Client: The target is AclJ, from Actinomycetes: MSDADSINARTIAEFRANHGQVGGSFAGVPLLLLHTVGARSGAQRINPVMYLPDRERYLVFASKAGSDRNPDWYHNLLAHPDVQIEVGDEILTVHASVLERDERDAAFAEQASRYPGFAGYQNKTERIIPVIALTPTGVPGASTPSPSA

The starting minibinder is: MKFNYKGIDIEIYFRKKKKNYVVTAPVFFKDGDDITLFFQVPEEERDKIREIVIKRLEKILSQ

This is the structural model for those sequences.
């Protein structure tokens, strides 16, 4: 297990134990747990990912701190875009769609206004860092809305 | 600021907000994986930000 995998596992456990809140190095950061299916392996994956709320959608940023590669979860979402997320105490079924350029640019600028470094991430790479909208599908499957949400 | 700590590449970005610095610190492991640390420090601890990032990383890796 890599160090990143170990850290993710502990973050997931804290997220679930604390109503979607993670302290320490994520205190005050809006996080969701993104469930994906590995594009090549078919294996279930869960990643804690920062999000930007946008109306009823959750925007996630494939920034990878400005590296030239997209994160694995981005490729997984392209291959299997109908997934679940955990937000707070809720499990939502969502559809992933990559934002078009002008909407992507507006979302990226908003994220950069909130977190130092994001403006620099785009300058470190020639790839256009994708922004993905996670839109609840309105058909919850087996989900039960939290009464306190 | 950018530096290497025991083979781990670390970048630190920070911006002053009122009496605190908001800090974002990407950490790049040798295997190509990365995490990002987020936290705030009191403004008087500005000169300690690198030291704090290292201590937080060490704590995370020791868990």
């Amino acid at each position: 297990m890599s160090d990143a995998d170990s850290i993710n596992a502990r973050t997931i456990a804290e997220f679930r134990a604390n109503h979607g809140q993670v302290g320490g190095s994520f205190a005050g950061v809006p996080l969701l747990l993104l469930h994906t299916v590995g594009a090549r392996s078919g294996a279930q994956r869960i990643n804690p990912v920062m999000y930007l709320p946008d109306r009823e959608r959750y925007l996630v940023f494939a920034s990878k701190a400005g590296s030239d590669r997209n994160p694995d979860w981005y490729h997984n979402l392209l291959a299997h875009p109908d997934v679940q997320i955990e937000v707070g105490d809720e499990i939502l079924t969502v559809h992933a769609s990559v934002l078009e350029r002008d909407e992507r640019d507006a979302a990226f600028a908003e994220q950069a206004s909130r977190y130092p470094g994001f403006a620099g991430y785009q300058n470190k790479t020639e790839r256009i860092i994708p922004v993905i909208a996670l839109t609840p599908t309105g058909v919850p499957g087996a989900s039960t809305p939290s009464p306190s949400a | 600021m950018k530096f290497n700590y025991k083979g781990i590449d670390i970048e630190i970005y920070f911006r002053k907000k009122k009496k605190n610095y908001v800090v974002t610190a990407p950490v790049f492991f040798k295997d190509g994986d990365d995490i990002t640390l987020f936290f705030q420090v009191p403004e008087e601890e500005r000169d300690k930000i690198r030291e704090i990032v290292i201590k937080r990383l060490e704590k995370i890796l020791s868990q």

Consultant: All structures and effects on binding here are computed predictions, not measurements.

Client: Does Arg15His/Leu37Met in the binder improve, impair or maintain binding?

Consultant: It likely impairs it greatly. In the starting design, Arg15 on strand 2 hydrogen-bonds to the target's Ala112 and Ser113 backbone and rests against Pro116, while Leu37 on strand 4 meets the target's Ser25. The variant has no reliable bound structure, and neither substitution can be blamed alone.

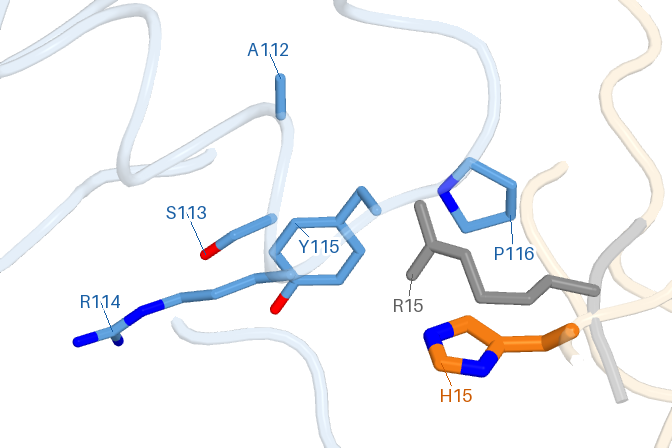
Arg15His overlaid on the earlier pose near target residues Ala112 to Pro116, with the old side chain gray, the new one orange and the target blue. Dashes in these pictures mark polar contacts in a single prediction; only those that persist from model to model count as bonds in the text.

Client: Does Leu37Phe hurt or help?

Consultant: It is predicted to hurt badly. Leucine lies against the target's Ser25, but with phenylalanine the binder cannot be placed with confidence. A rigid ring may be too bulky there.

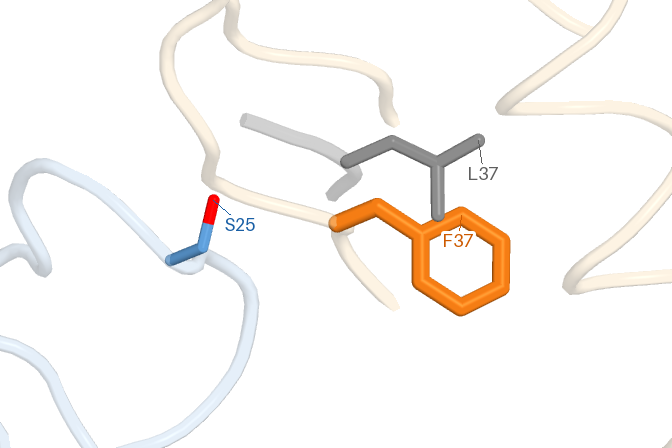
Leu37Phe beside the target's Ser25.

Client: In which direction does Arg15Met push binding?

Consultant: Upward, by prediction, making this the best design so far. Methionine gives up arginine's backbone hydrogen bonds, keeps the contact with the target's Pro116 and adds Tyr115. That ring-rich patch seems to suit a flexible, nonpolar chain.

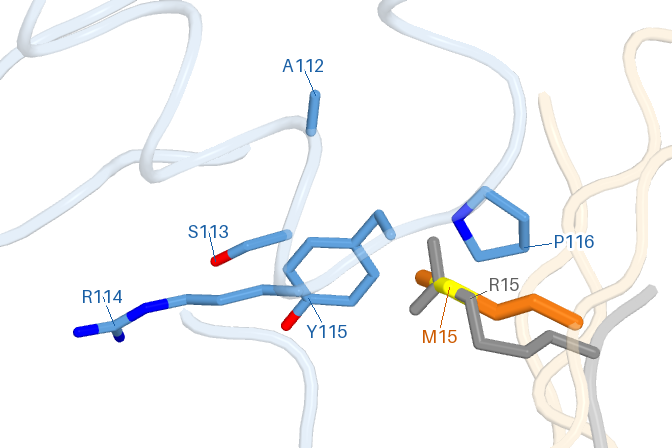
Arg15Met near target residues Ala112 to Pro116.

Client: In what direction, if any, would Phe28Val/Gln63Glu move binding?

Consultant: Downward, as modelled. At the binder's C-terminus, Glu63 adds a salt bridge to glutamine's contact with the target's Arg10. On strand 3, however, valine loses Phe28's hold on the target's Ala65. That loss may outweigh the charge pair, though the effects aren't separated.

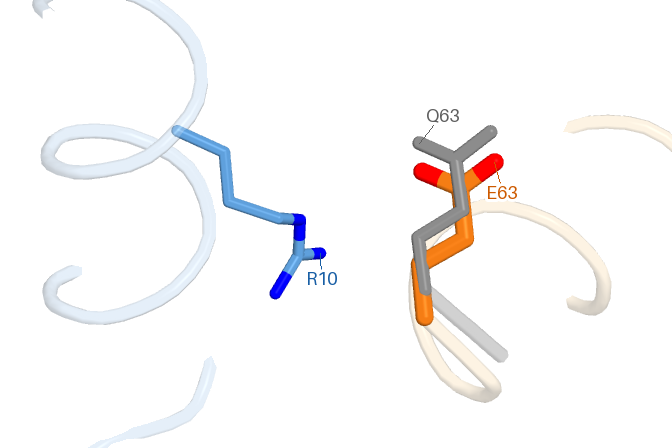
Gln63Glu beside the target's Arg10.

Client: What verdict would you give Met15Trp?

Consultant: Very unfavourable; predicted binding falls sharply. Methionine's fit against the target's Tyr115 and Pro116 gives way to no dependable binding arrangement. Being hydrophobic is apparently insufficient, and tryptophan is probably too large.

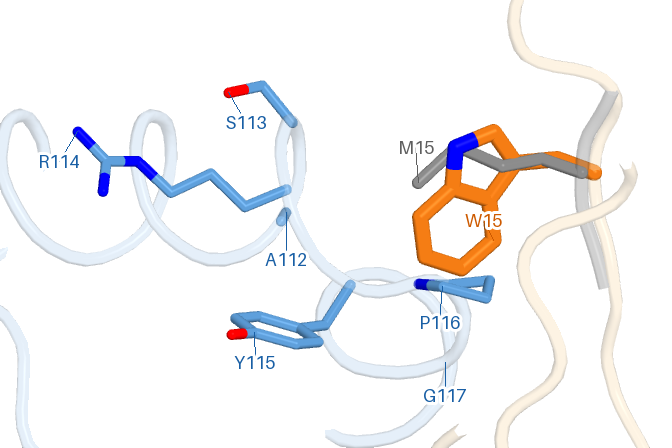
Met15Trp overlaid on the earlier pose near target residues Ala112 to Gly117.

Client: Would an Arg56Gln variant lose grip on the target?

Consultant: No, its predicted grip stays about the same. Arg56, on the binder's helix, hydrogen-bonds to the target's Ser25, whereas glutamine makes no lasting contact. That bond appears dispensable, but with no gain, Arg56 stays.

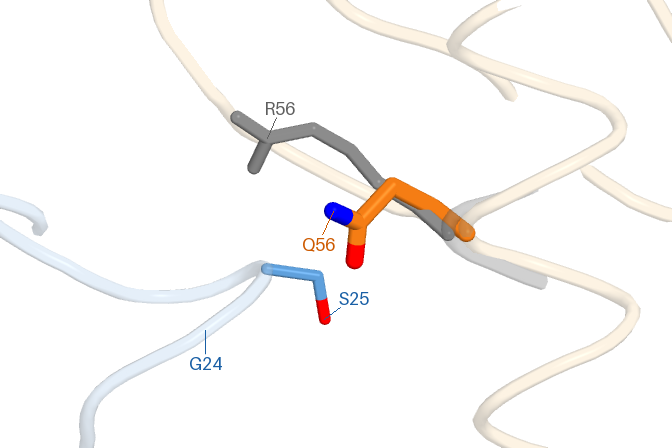
Arg56Gln near the target's Gly24 and Ser25.

Client: Does Lys17Gln improve, impair or maintain binding?

Consultant: It likely impairs it severely. Lys17, on strand 2, hydrogen-bonds to the backbone of the target's Ser113, and the variant yields no trustworthy complex. Glutamine can donate hydrogen bonds too, so lysine's reach or charge may be what matters.

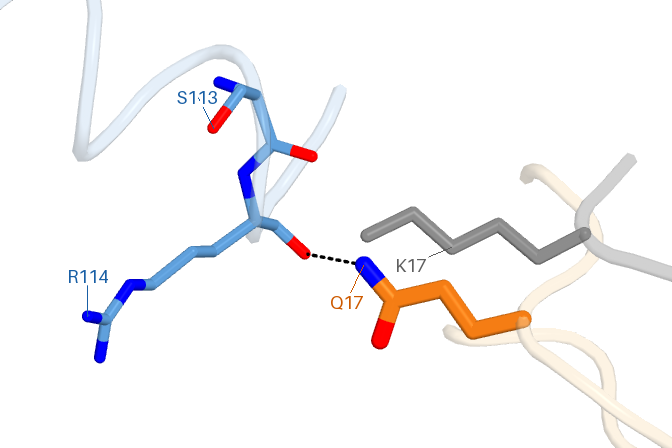
Lys17Gln near the target's Ser113 and Arg114.

Client: Does Met15Glu hurt or help?

Consultant: It is expected to hurt. Glutamate still meets the target's Pro116 but loses Tyr115. Nearby, the binder's Thr24 loses its hydrogen bond and contact with Pro116, instead touching Gly117, while the binder's Tyr13 picks up Gly120. A carboxylate probably sits poorly among nonpolar rings and backbone carbonyls.

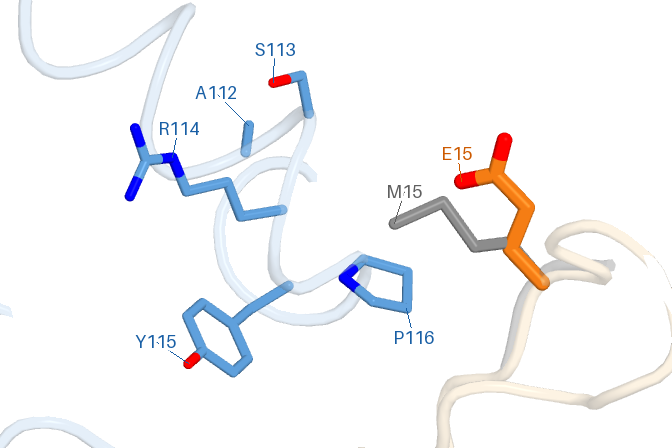
Met15Glu near target residues Ala112 to Pro116.

Client: Which way does Val23Gln push binding?

Consultant: Steeply downward, in the prediction. Val23, on strand 3, only grazes the target's Pro116, yet glutamine leaves the binding position uncertain. So little contact cannot explain that; perhaps a hydrophobic side chain here supports the binder's own fold.

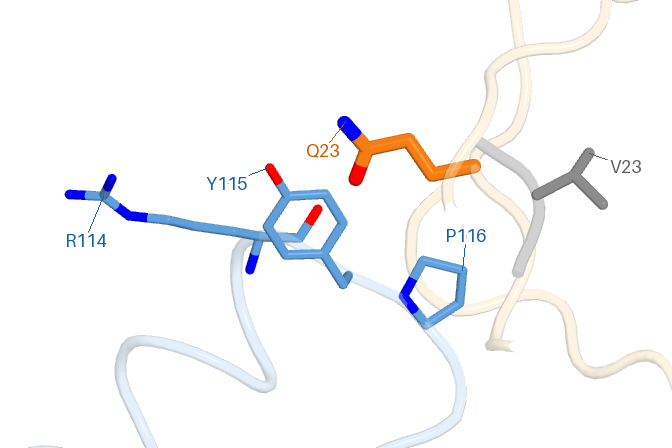
Val23Gln overlaid on the earlier pose near the target's Arg114, Tyr115 and Pro116.

Client: In what direction, if any, would Asp34Glu move binding?

Consultant: In none; predicted binding roughly stays put. Either acid on strand 4 forms a salt bridge with the target's Lys64, suggesting that the extra length matters little. Asp34 is kept.

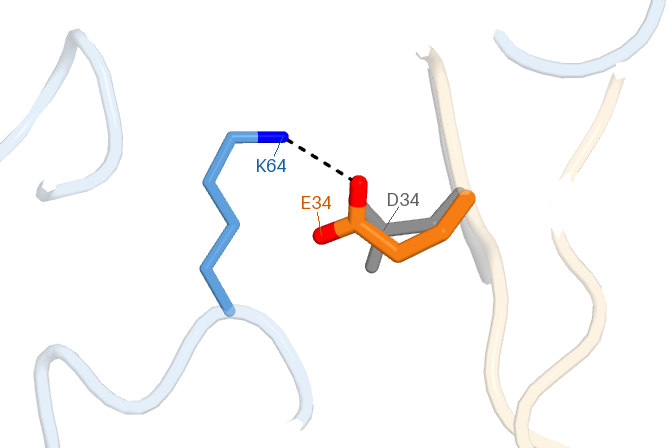
Asp34Glu beside the target's Lys64.

Client: What is your verdict on Met15Tyr?

Consultant: Strongly unfavourable, as computed. Where methionine nestles against the target's Tyr115 and Pro116, tyrosine gives no credible bound structure. Every ring tried here has accompanied a large drop, while the slender arginine, methionine and glutamate all allow a modelled complex. Shape seems decisive.

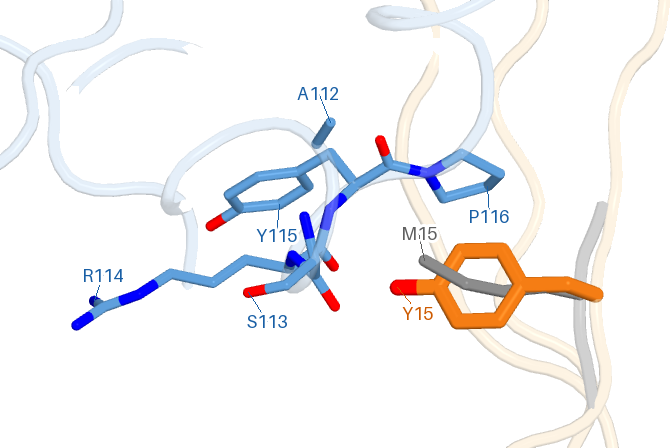
Met15Tyr overlaid on the earlier pose near target residues Ala112 to Pro116.

Client: Would Leu37Met/Ile60Leu lose grip?

Consultant: No, its predicted grip tightens, and it becomes the best design so far. Met37 meets the target's Ser25 as leucine did. On the helix, Leu60 keeps the backbone hydrogen bond to the target's Arg10 but loses isoleucine's contact with Ile7. These contacts don't explain the gain, and neither substitution earns sole credit. Met37 is tolerated here, which casts suspicion on His15 in the first variant.

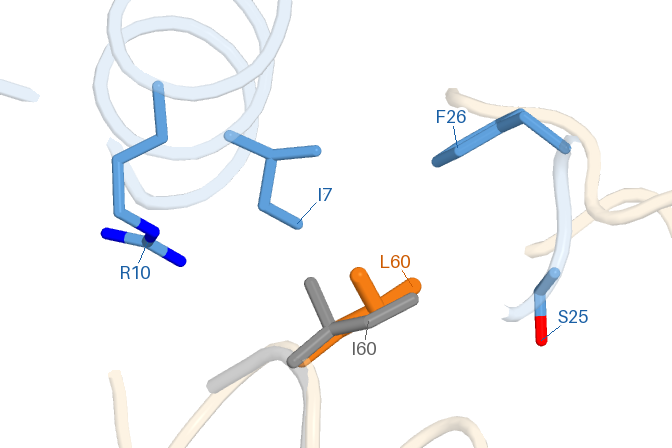
Ile60Leu near the target's Ile7, Arg10, Ser25 and Phe26.

Client: Does Glu11Pro improve, impair or maintain binding?

Consultant: It likely impairs it greatly. Glu11, on strand 2, forms a salt bridge with the target's Lys124, which proline cannot replace. The binder's Met15 also loses Arg114 and Tyr115, and its Pro26 loses Tyr121. Proline lacks a backbone NH and may distort the strand, so charge need not be the whole story.

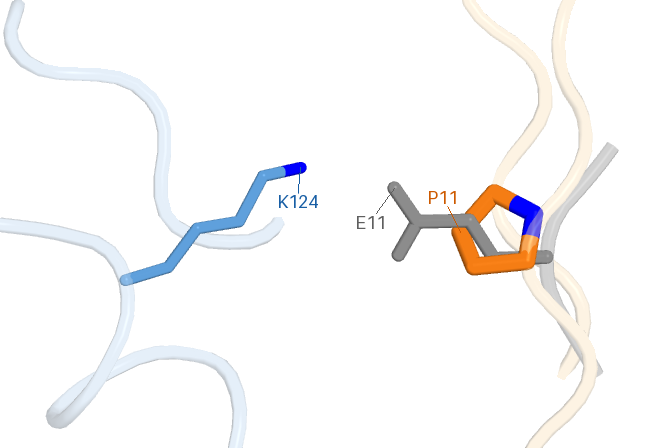
Glu11Pro beside the target's Lys124.

Client: Does Asp33Tyr hurt or help?

Consultant: It hurts, according to the prediction. Asp33, on strand 4, hydrogen-bonds to the target's Ser2 and touches Ala4, though it sits near the like-charged Asp5. Tyrosine removes that repulsion but keeps only Ala4. The binder's Gly32 gains a backbone hydrogen bond to Lys64, while Met15 loses Arg114. A small polar residue seems better suited to the target's N-terminus.

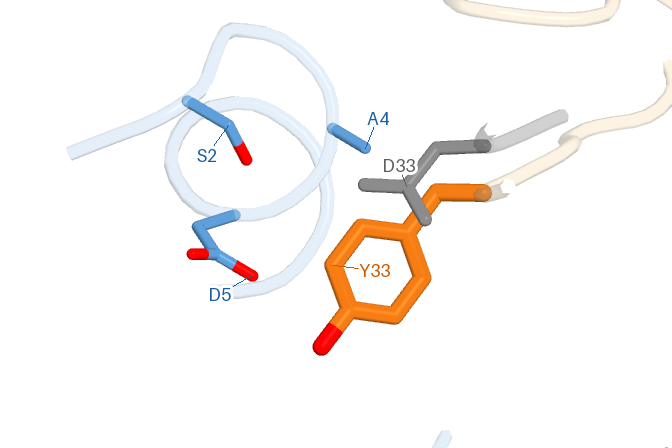
Asp33Tyr near the target's Ser2, Ala4 and Asp5.

Client: In which direction does Val27Ala push binding?

Consultant: Nowhere much, as modelled. Neither side chain at this strand 3 position consistently touches the target. The binder's neighbouring Pro26 loses contact with the target's Tyr121, apparently at little cost. Val27 remains.

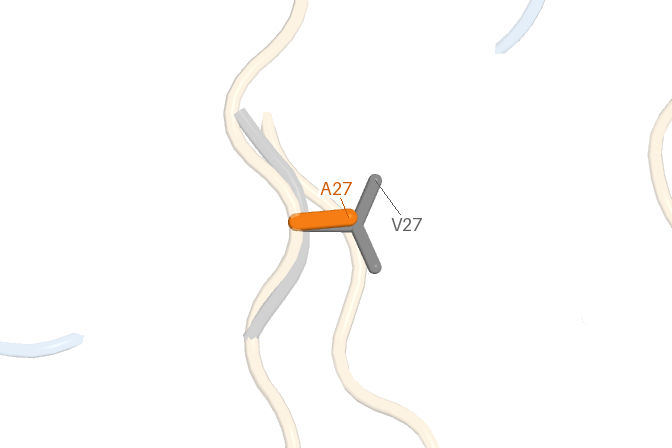
Val27Ala, with no target residue close enough to be drawn.

Client: Where, if anywhere, would Thr24Gln move binding?

Consultant: Upward, by prediction, giving a new best design so far. Thr24, on strand 3, touches only the target's Pro116 and hydrogen-bonds to its backbone. Glutamine lies along Pro116, Gly117, Phe118 and Tyr121, hydrogen-bonding to the Gly117 backbone and to Tyr121. Its longer reach and amide tip probably outweigh the loss of Arg114 and Tyr115 contacts by the binder's Met15.

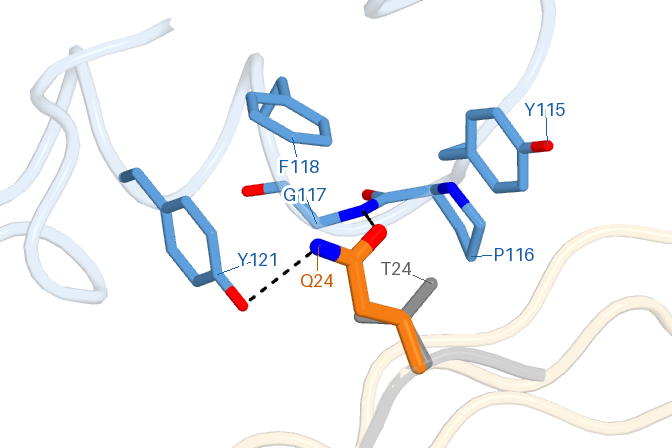
Thr24Gln among the target's Tyr115, Pro116, Gly117, Phe118 and Tyr121.

Client: What verdict does Leu61Lys get?

Consultant: Very unfavourable; computed binding drops a long way. Leu61, on the helix, rests against the target's Asp3. Lysine adds a salt bridge there, but the binder shifts. Its Val27 now meets the target's Asp3, Ala4 and Ile7, while its Tyr13 loses Tyr121 and its Val22 and Gln24 lose Pro116. The charge pair seems poor compensation for loosening that patch.

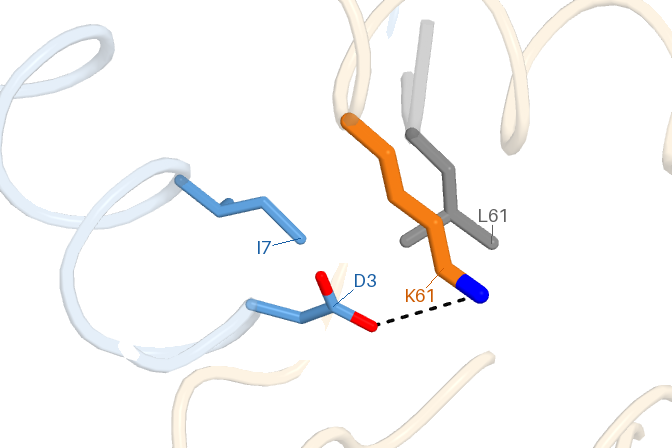
Leu61Lys near the target's Asp3 and Ile7.

Client: Would Val23Ile lose grip?

Consultant: No, the expected grip is about the same, and Val23 stays. Like valine, isoleucine just brushes the target's Pro116. Both are hydrophobic and branched, unlike glutamine, which fits a structural role within the binder.

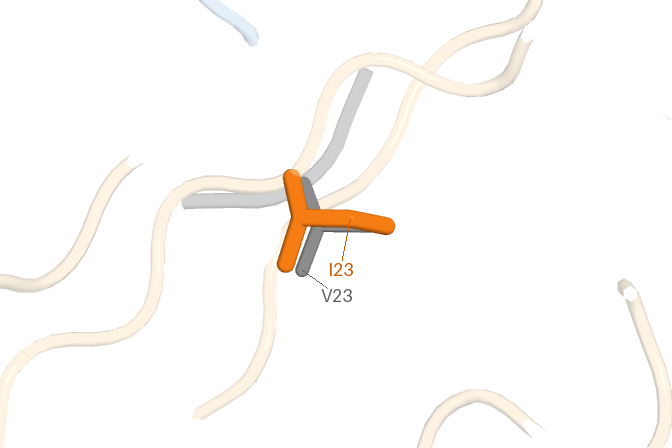
Val23Ile, with no target residue near enough to be shown.

Client: Does Phe28Tyr/Asp33Trp improve, impair or maintain binding?

Consultant: It likely impairs it heavily. Tyr28 keeps the contact with the target's Ala65 and adds hydrogen bonds to that residue's backbone and to Lys124. Trp33 touches the target's Ala4 and Ile7 but forfeits the Ser2 hydrogen bond. The binder's Met15 regains Arg114 and Tyr115, while its Phe29 loses Asp3 and its Ile35 loses Ala4. Given Asp33Tyr, I suspect that tryptophan crowds the target's N-terminus, but the substitutions aren't separated.

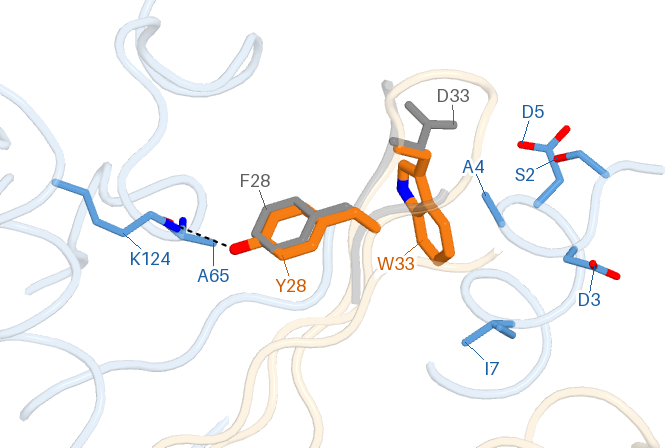
Phe28Tyr/Asp33Trp near the target's Ser2 to Asp5, Ile7, Ala65 and Lys124.

Client: Which design is best overall?

Consultant: The one carrying Arg15Met/Thr24Gln/Leu37Met/Ile60Leu. It is predicted to bind far better than the start, with a confidently modelled interface: MKFNYKGIDIEIYFMKKKKNYVVQAPVFFKDGDDITMFFQVPEEERDKIREIVIKRLEKLLSQ

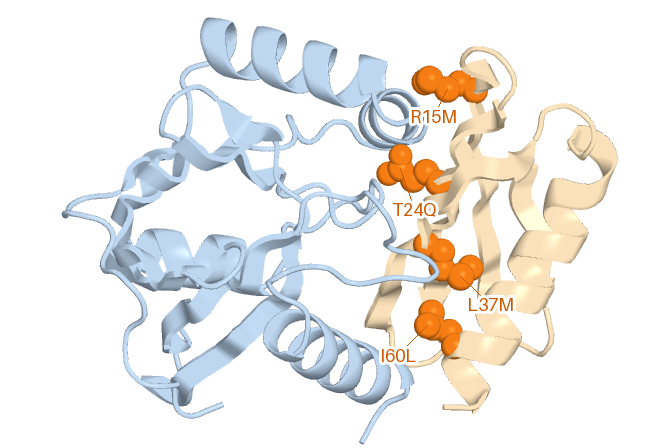
The final complex, with the target pale blue, the binder pale orange and the side chains that differ from the start as orange spheres.

Client: What does this target want from a binder?

Consultant: The predictions favor close coverage of the target's Pro116 to Tyr121 stretch by the binder's Tyr13, Val22, a slender nonpolar Met15 and a long, hydrogen-bonding Gln24. Around it, they favor keeping Lys17 for the target's Ser113 backbone, and acids at binder positions 11 and 34 for Lys124 and Lys64.

The binder's Pro26 and Phe28 cover the target's Ala65. Its Phe38 pairs backbone to backbone with Ser25 and fits against Phe26, Val29, Met50 and Tyr115, though no variant tests it; flexible Met37 sits alongside. The target's N-terminal region meets the binder's hydrophobic Phe29, Ile35, Leu60 and Leu61, plus the small, polar Asp33.

In the binder, the predictions argue against rings at 15, 33 and 37, an acid at 15, proline at 11, glutamine at 17 or 23, and lysine at 61. Extra salt bridges or hydrogen bonds bring no predicted gain in these variants when they come with the loss of well-fitting nonpolar contacts around the target's N-terminus, Ala65 or Tyr121, unless, as with Gln24, the new side chain itself covers more of the target.